# A helical minibinder against a DUF5666 domain

The target was a DUF5666 domain-containing protein from Acidobacteriota. Its site combined a stretch of β-strands with neighbouring loops and the C-terminal tail.

Target sequence: MLNRTMNRFRRLVIVMLSFGALAAAQRPTTTPSQRAVTPAQINGVYKYDRNDFRVLALGHNKLKVQFNGEWMTRGGYPNIGEAIGEATINGNVATFIPGDTTKCKITMTFLRNKMIVEQEGLDADCGFGHNVMASGTYRRVRAGRPRWIPIPK

Starting design: MTPFEEFEKKLEEAEKGKIKTKEGFIELLEAFLKVFGSDVEVQEELKKLGVDPKDVEFLKNSPKINIDVEEVITLMKAYYNGYKNFERRLKAQ

Folding the sequences together gives this model.
């Protein structure tokens, strides 16, 4: 229950922020941030709390994405989540589905030097360790082609 | 077969919908506890879901289980994921 409650609380916060963006899109005022993005605008390393994303535009509306996240237990060791794969981008919004599952969907909205991430699915559904969630507002801390964290099979 | 491999196999069966009985769930829970049962955080999380890791016999003997089995399996999956992610990190060093 507690991990589901914490995950639901984090989702509600992200949904409320996303709802504000949707409400703005429903008004006559247009927002230029809905336009397509370039590799220079989105490539890099993004950080939020104990989480990071590495993002590289591949062309043809595809990105390479790597997520690493941690949740610190009271015992002082981290629960770990990680994922790597390809995402599809449309305009400034990318969809990343770790592990080709129907239960997990990570939506990444690119803005100026930041990225809003919304996770649909539980930690378990996304292949993450207990209490690790990708949702959050990430700031770009390094531009350009990222260095990938090696992943053995 | 190691205890972890036994747990992994049973968890995969559960995710494919092949575990449909109380006895099957208890076998999965016992396999999980052989791997993770000494971890105090794991014990605390199970207790929050109504599972006392020190008294699985109570579950076996109860005519009705007031436990959300799917929530418990979801917790097991999260700990499995964490273990696999940590194992991969060690191999990458």
């Amino acid at each position: 229950m507690l991990n589901r409650t914490m995950n639901r609380f984090r989702r509600l916060v992200i949904v409320m922020l996303s709802f504000g963006a949707l409400a703005a899109a429903q008004r006559p005022t247009t927002t230029p941030s809905q336009r397509a993005v370039t590799p220079a605008q989105i490539n890099g390393v993004y950080k939020y709390d104990r989480n990071d994303f590495r993002v590289l535009a591949l062309g043809h509306n595809k990105l390479k994405v790597q997520f690493n996240g941690e949740w610190m237990t009271r015992g002082g060791y981290p629960n770990i989540g990680e994922a790597i794969g390809e995402a599809t981008i449309n305009g400034n919004v990318a969809t990343f589905i770790p592990g080709d599952t129907t239960k997990c969907k990570i939506t990444m909205t690119f803005l100026r030097n930041k990225m809003i991430v919304e996770q649909e699915g539980l930690d378990a559904d996304c292949g993450f360790g207990h209490n690790v969630m990708a949702s959050g507002t990430y700031r770009r801390v390094r531009a350009g082609r990222p260095r990938w964290i090696p992943i053995p099979k | 077969m190691t205890p972890f491999e036994e747990f992994e196999k049973k968890l995969e069966e559960a995710e494919k919908g092949k575990i449909k009985t109380k006895e099957g769930f208890i076998e999965l829970l016992e396999a999980f506890l052989k791997v993770f049962g000494s971890d105090v955080e794991v014990q605390e999380e199970l207790k929050k879901l109504g599972v006392d890791p020190k008294d699985v016999e109570f579950l076996k003997n109860s005519p009705k289980i007031n436990i959300d089995v799917e929530e418990v399996i979801t917790l097991m999956k999260a700990y499995y994921n964490g273990y696999k992610n940590f194992e991969r990190r060690l191999k990458a060093q």

The 93-residue binder faced the site mainly with helix 5, helped by helix 3. All structures and binding changes here were computed, not measured.

## Helices 5 and 3

Round 1 combined N81L, F86L and R89Y in helix 5. Asn81 had hydrogen-bonded to the backbone of target Ala124 and Phe128, Phe86 and Arg89 had rested on target Ile80, and Arg89 had paired with target Glu70. Predicted affinity was far lower. No reliable pose emerged, so the loss could not be traced to one mutation.

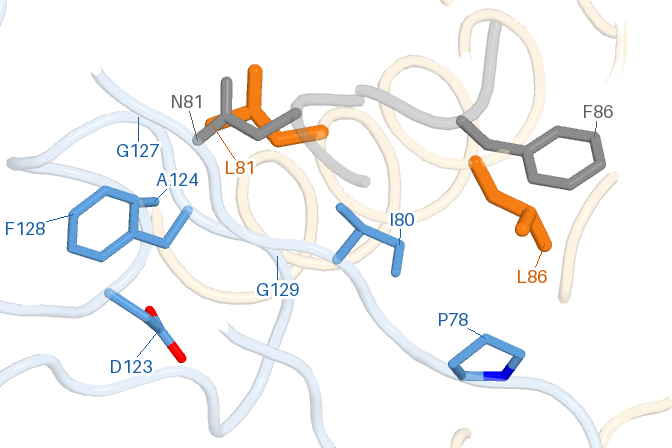
N81L and F86L near target Ile80, Ala124 and Phe128, with old side chains gray, new ones orange and target residues blue. In every panel, a dashed line is a polar contact in that particular model; the text goes by what most predictions agree on, which may be fewer bonds.

Round 2 tried E41A, T74A and A92S. Glu41 had contacted target Thr73 and Tyr77, Thr74 had grazed target Leu122 and Ala124, and Ala92 had met target Pro150 and Pro152. Computed binding went down. Ala41 made no lasting contact and Ser92 kept only Pro152; either loss may have mattered.

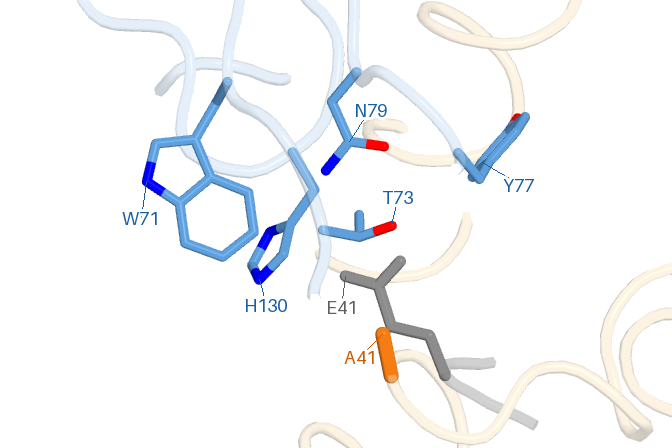
E41A with target Thr73 and Tyr77.

Round 3 introduced E44D, E70D and A78S. Of the old residues, only Ala78 had held a steady contact, against target His130. The modelled interaction got stronger, and this became the working design. Ser78 hydrogen-bonded to His130 through both side chain and backbone, Asp44 formed a salt bridge with target Arg74, and binder Asp70 stayed clear. Either new polar pairing could explain the gain.

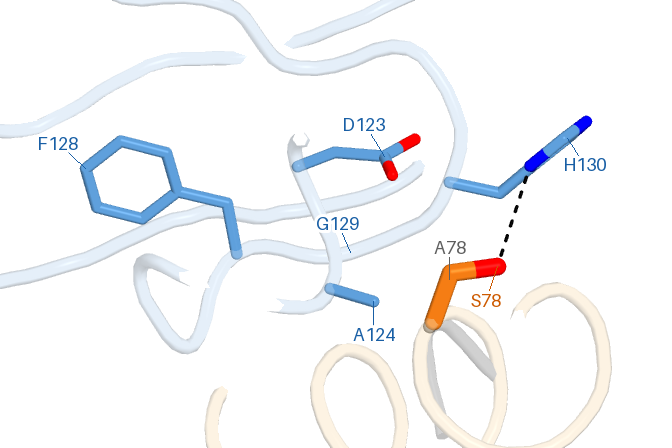
A78S beside target Ala124 and His130.

Round 4 made the single mutation G82N, where glycine had only brushed target Ile80 and Gly129. It was computed to be favorable and was carried forward. Asn82 lay against target Asn79 and Gly129 and hydrogen-bonded to Asn79 and the Ile80 backbone, while binder Arg88 regained its salt bridge to target Glu82. The amide probably filled a gap while satisfying polar groups along the strand.

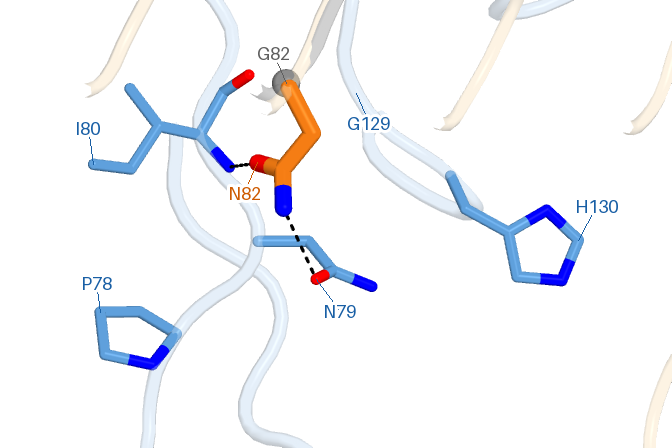
G82N among target Asn79, Ile80 and Gly129.

## The Ala124 edge and the periphery

Round 5 paired K64R, in a loop away from the interface, with K77T, where lysine had leaned on target Ala124. Predicted affinity was essentially unchanged, and neither was kept. Arg64 found no partner and Thr77 still met Ala124, suggesting that this contact needed no positive charge.

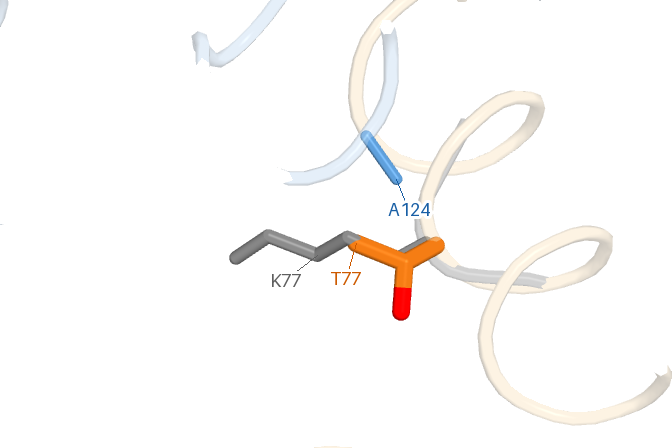
K77T next to target Ala124.

In round 6, K22Q changed a residue without steady contacts, and K77N revisited the lysine on target Ala124. The pair ranked worse than the working design. Gln22 stayed clear, Asn77 hardly reached Ala124, and binder Arg88 lost its salt bridge, although Glu41 picked up target Arg74. Asparagine may have offered too little nonpolar surface.

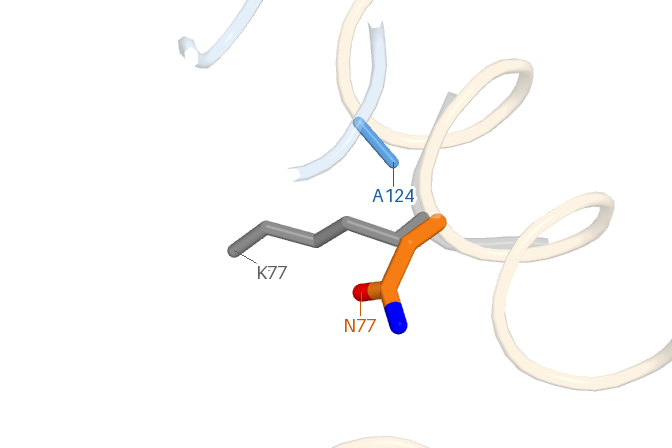
K77N next to target Ala124.

Round 7 tested K20T alone, at a loop lysine with no regular partner. Computed binding held level, and the mutation was dropped. Threonine found no partner either, as expected outside the interface.

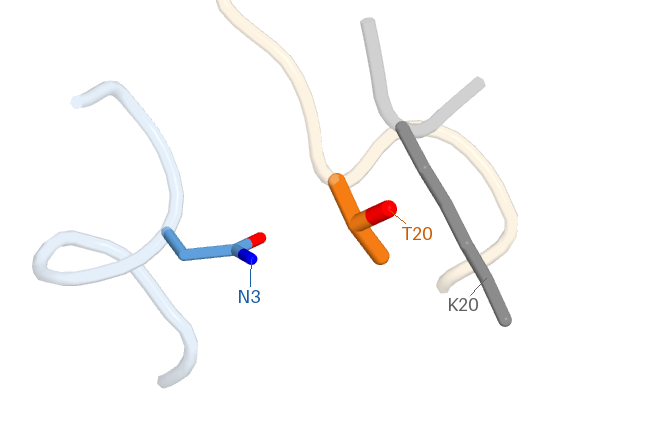
K20T with target Asn3.

## Helix 5 along the strand and loop

Round 8 combined K22L, N85D and K91R. Lys22 had been free, Asn85 had hydrogen-bonded to the backbone of target Ile80 and Gly127, and Lys91 had touched target Pro152. The modelled interaction became much weaker. Leu22 remained free and Arg91 kept Pro152, but Asp85 traded those hydrogen bonds for one to the backbone of target Glu82, close to that residue's negative charge. Repulsion was the likeliest cause.

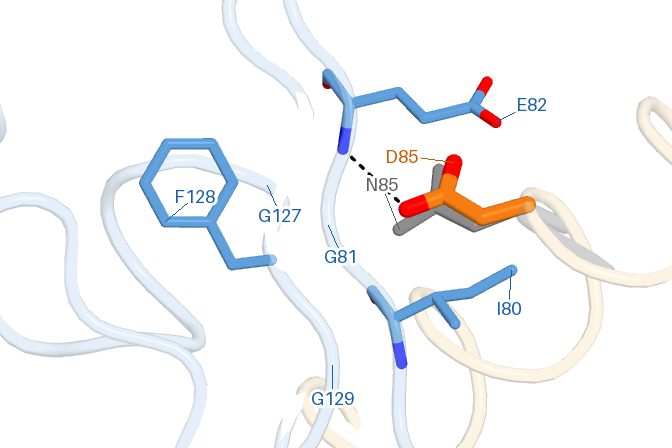
N85D near target Ile80, Glu82 and Gly127.

Round 9 applied N81S and R88I, replacing the asparagine bonded to the target's Ala124 and Phe128 backbone and the arginine paired with target Glu82. This was computed to be strongly unfavorable. The pose shifted: Ser81 merely touched Phe128, Ile88 met target Ile151, and binder Lys77 approached the like-charged target Lys103. Serine was probably too short to bridge the loop, though two mutations shared the result.

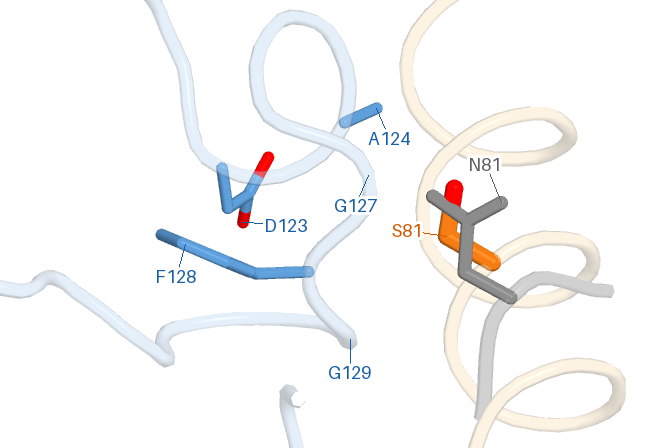
N81S by target Ala124, Gly127 and Phe128.

In round 10, K22Y altered the non-contacting lysine and R88E reversed the charge facing target Glu82. Predicted affinity stayed about the same, and the working design stood. In a shifted pose, Tyr22 touched nothing, Glu88 skimmed target Pro152, and binder Glu41 engaged target Arg74. The Arg88 bridge thus looked dispensable, which pointed toward position 81 in the previous round.

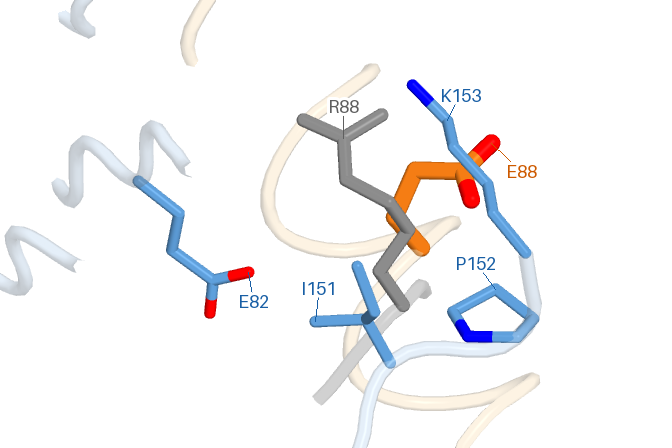
R88E with target Glu82 and Pro152.

Round 11 put N81L, at the asparagine bonded to the target loop, with K91F, at the lysine on target Pro152. Computed binding fell sharply. Leu81 still lay against target Ala124, Gly127 and Phe128 but made no hydrogen bonds, binder Asn85 lost its bond to Gly127, and Phe91 lost hold of the target. Leucine probably covered backbone groups that it could not satisfy.

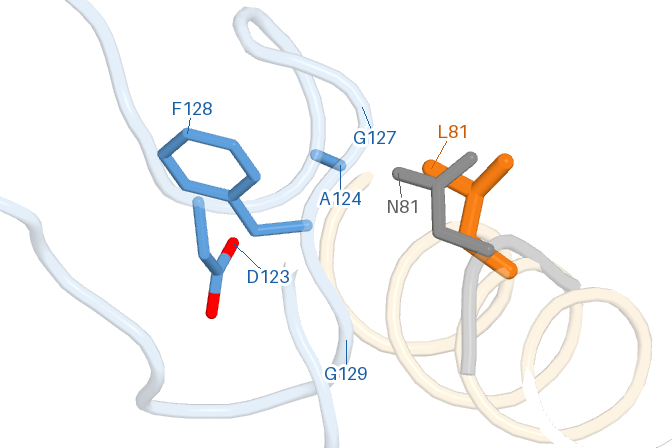
N81L against target Ala124, Gly127 and Phe128.

Round 12 made V69K, at a valine without steady contacts, and N82V, at the asparagine bonded to target Asn79 and Ile80. The variant ranked worse. Lys69 found no partner, and Val82 touched target Asn79, Gly129 and His130 without hydrogen bonding. Binder Leu75 and Phe86 also lost contacts. Filling this space was apparently not enough without a polar group.

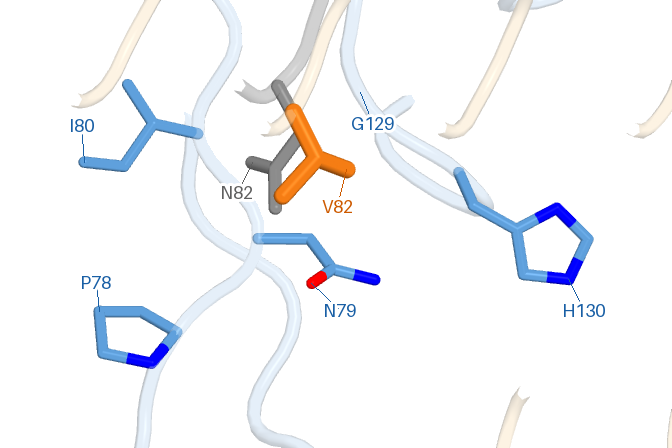
N82V among target Asn79, Gly129 and His130.

Round 13 brought K77R and N85S. Lys77 had rested on target Ala124, and Asn85 had bonded to the backbone of target Ile80 and Gly127. Predicted affinity was higher, and both entered the working design. Arg77 kept Ala124, while Ser85 touched only Ile80 and gave up both hydrogen bonds. The contacts did not explain the gain, but those bonds were evidently not essential.

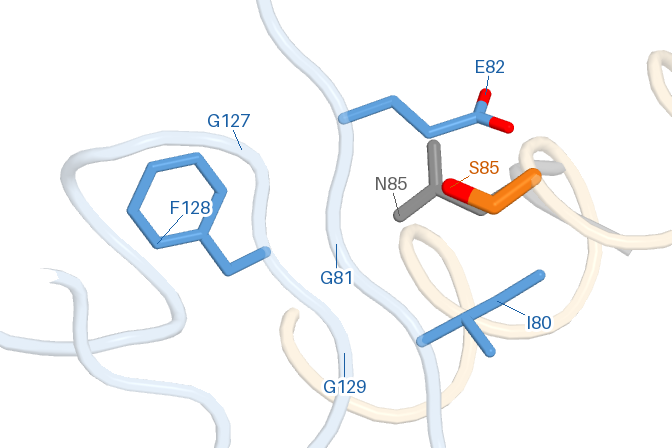
N85S near target Ile80 and Gly127.

## Across both helices

Round 14 joined K20T and V40P, both at residues without steady contacts, to S85I, where serine had touched target Ile80. The modelled interaction hardly changed, and none was adopted. Thr20 and Pro40 stayed clear, while Ile85 spread over target Ile80, Gly81 and Glu82. Binder Ser78, Phe86 and Arg89 each lost a contact, perhaps offsetting the extra packing.

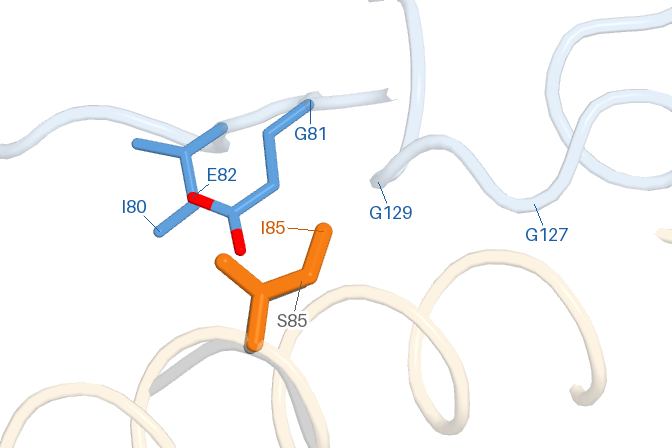
S85I with target Ile80, Gly81 and Glu82, the old binder laid onto the new pose.

Round 15 combined K20T, at the free lysine, with E41D and S78A. Glu41 had contacted target Thr73 and Arg74, and Ser78 had hydrogen-bonded to target His130. Computed binding decreased. Thr20 remained free, Asp41 kept Thr73 but exchanged its Arg74 bonds for one to the target Gly75 backbone, and Ala78 touched His130 without bonding. Either polar loss could have been responsible.

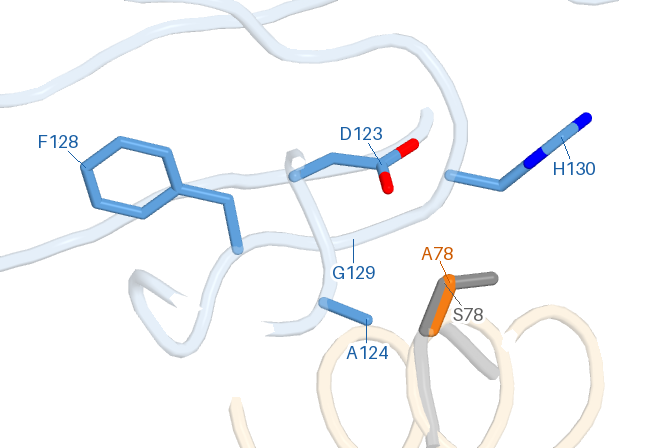
S78A beside target Ala124 and His130.

## The whole interface

The best design came from round 13 and carried E44D, E70D, K77R, A78S, G82N and N85S. It ranked far better than the start, with a confidently predicted interface.

Final design: MTPFEEFEKKLEEAEKGKIKTKEGFIELLEAFLKVFGSDVEVQDELKKLGVDPKDVEFLKNSPKINIDVDEVITLMRSYYNNYKSFERRLKAQ

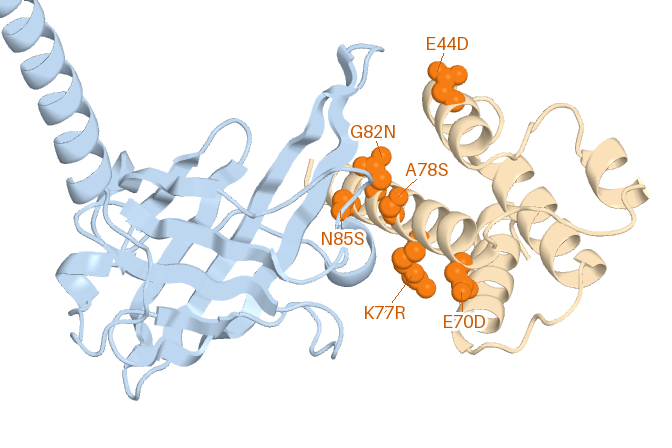
The final complex, with the target pale blue, the binder pale orange and side chains that differ from the start as orange spheres.

The predictions favored a helix offering hydrogen bonds to the target's loop and strand. Binder Asn81 bridged the backbone of Ala124 and Phe128, and every variant replacing it ranked far worse, though none changed it alone. Asn82, bonded to target Asn79 and Ile80, gave the only isolated gain. A small hydroxyl at binder position 78 appeared to suit target His130, which binder Glu45, Leu75 and Tyr79 also contacted.

Around this core, the favored design placed acidic Glu41 and Asp44 against target Arg74, Phe86 and Arg89 over target Ile80, and Arg89 by the target's Glu70 and Glu82. Binder position 77 seemed to need some nonpolar surface for Ala124, position 85 accepted neutral side chains of varied size, and Arg88 looked replaceable. The predictions argued against aspartate at 85, nonpolar residues at 81 or 82, and, more tentatively, shortening Glu41.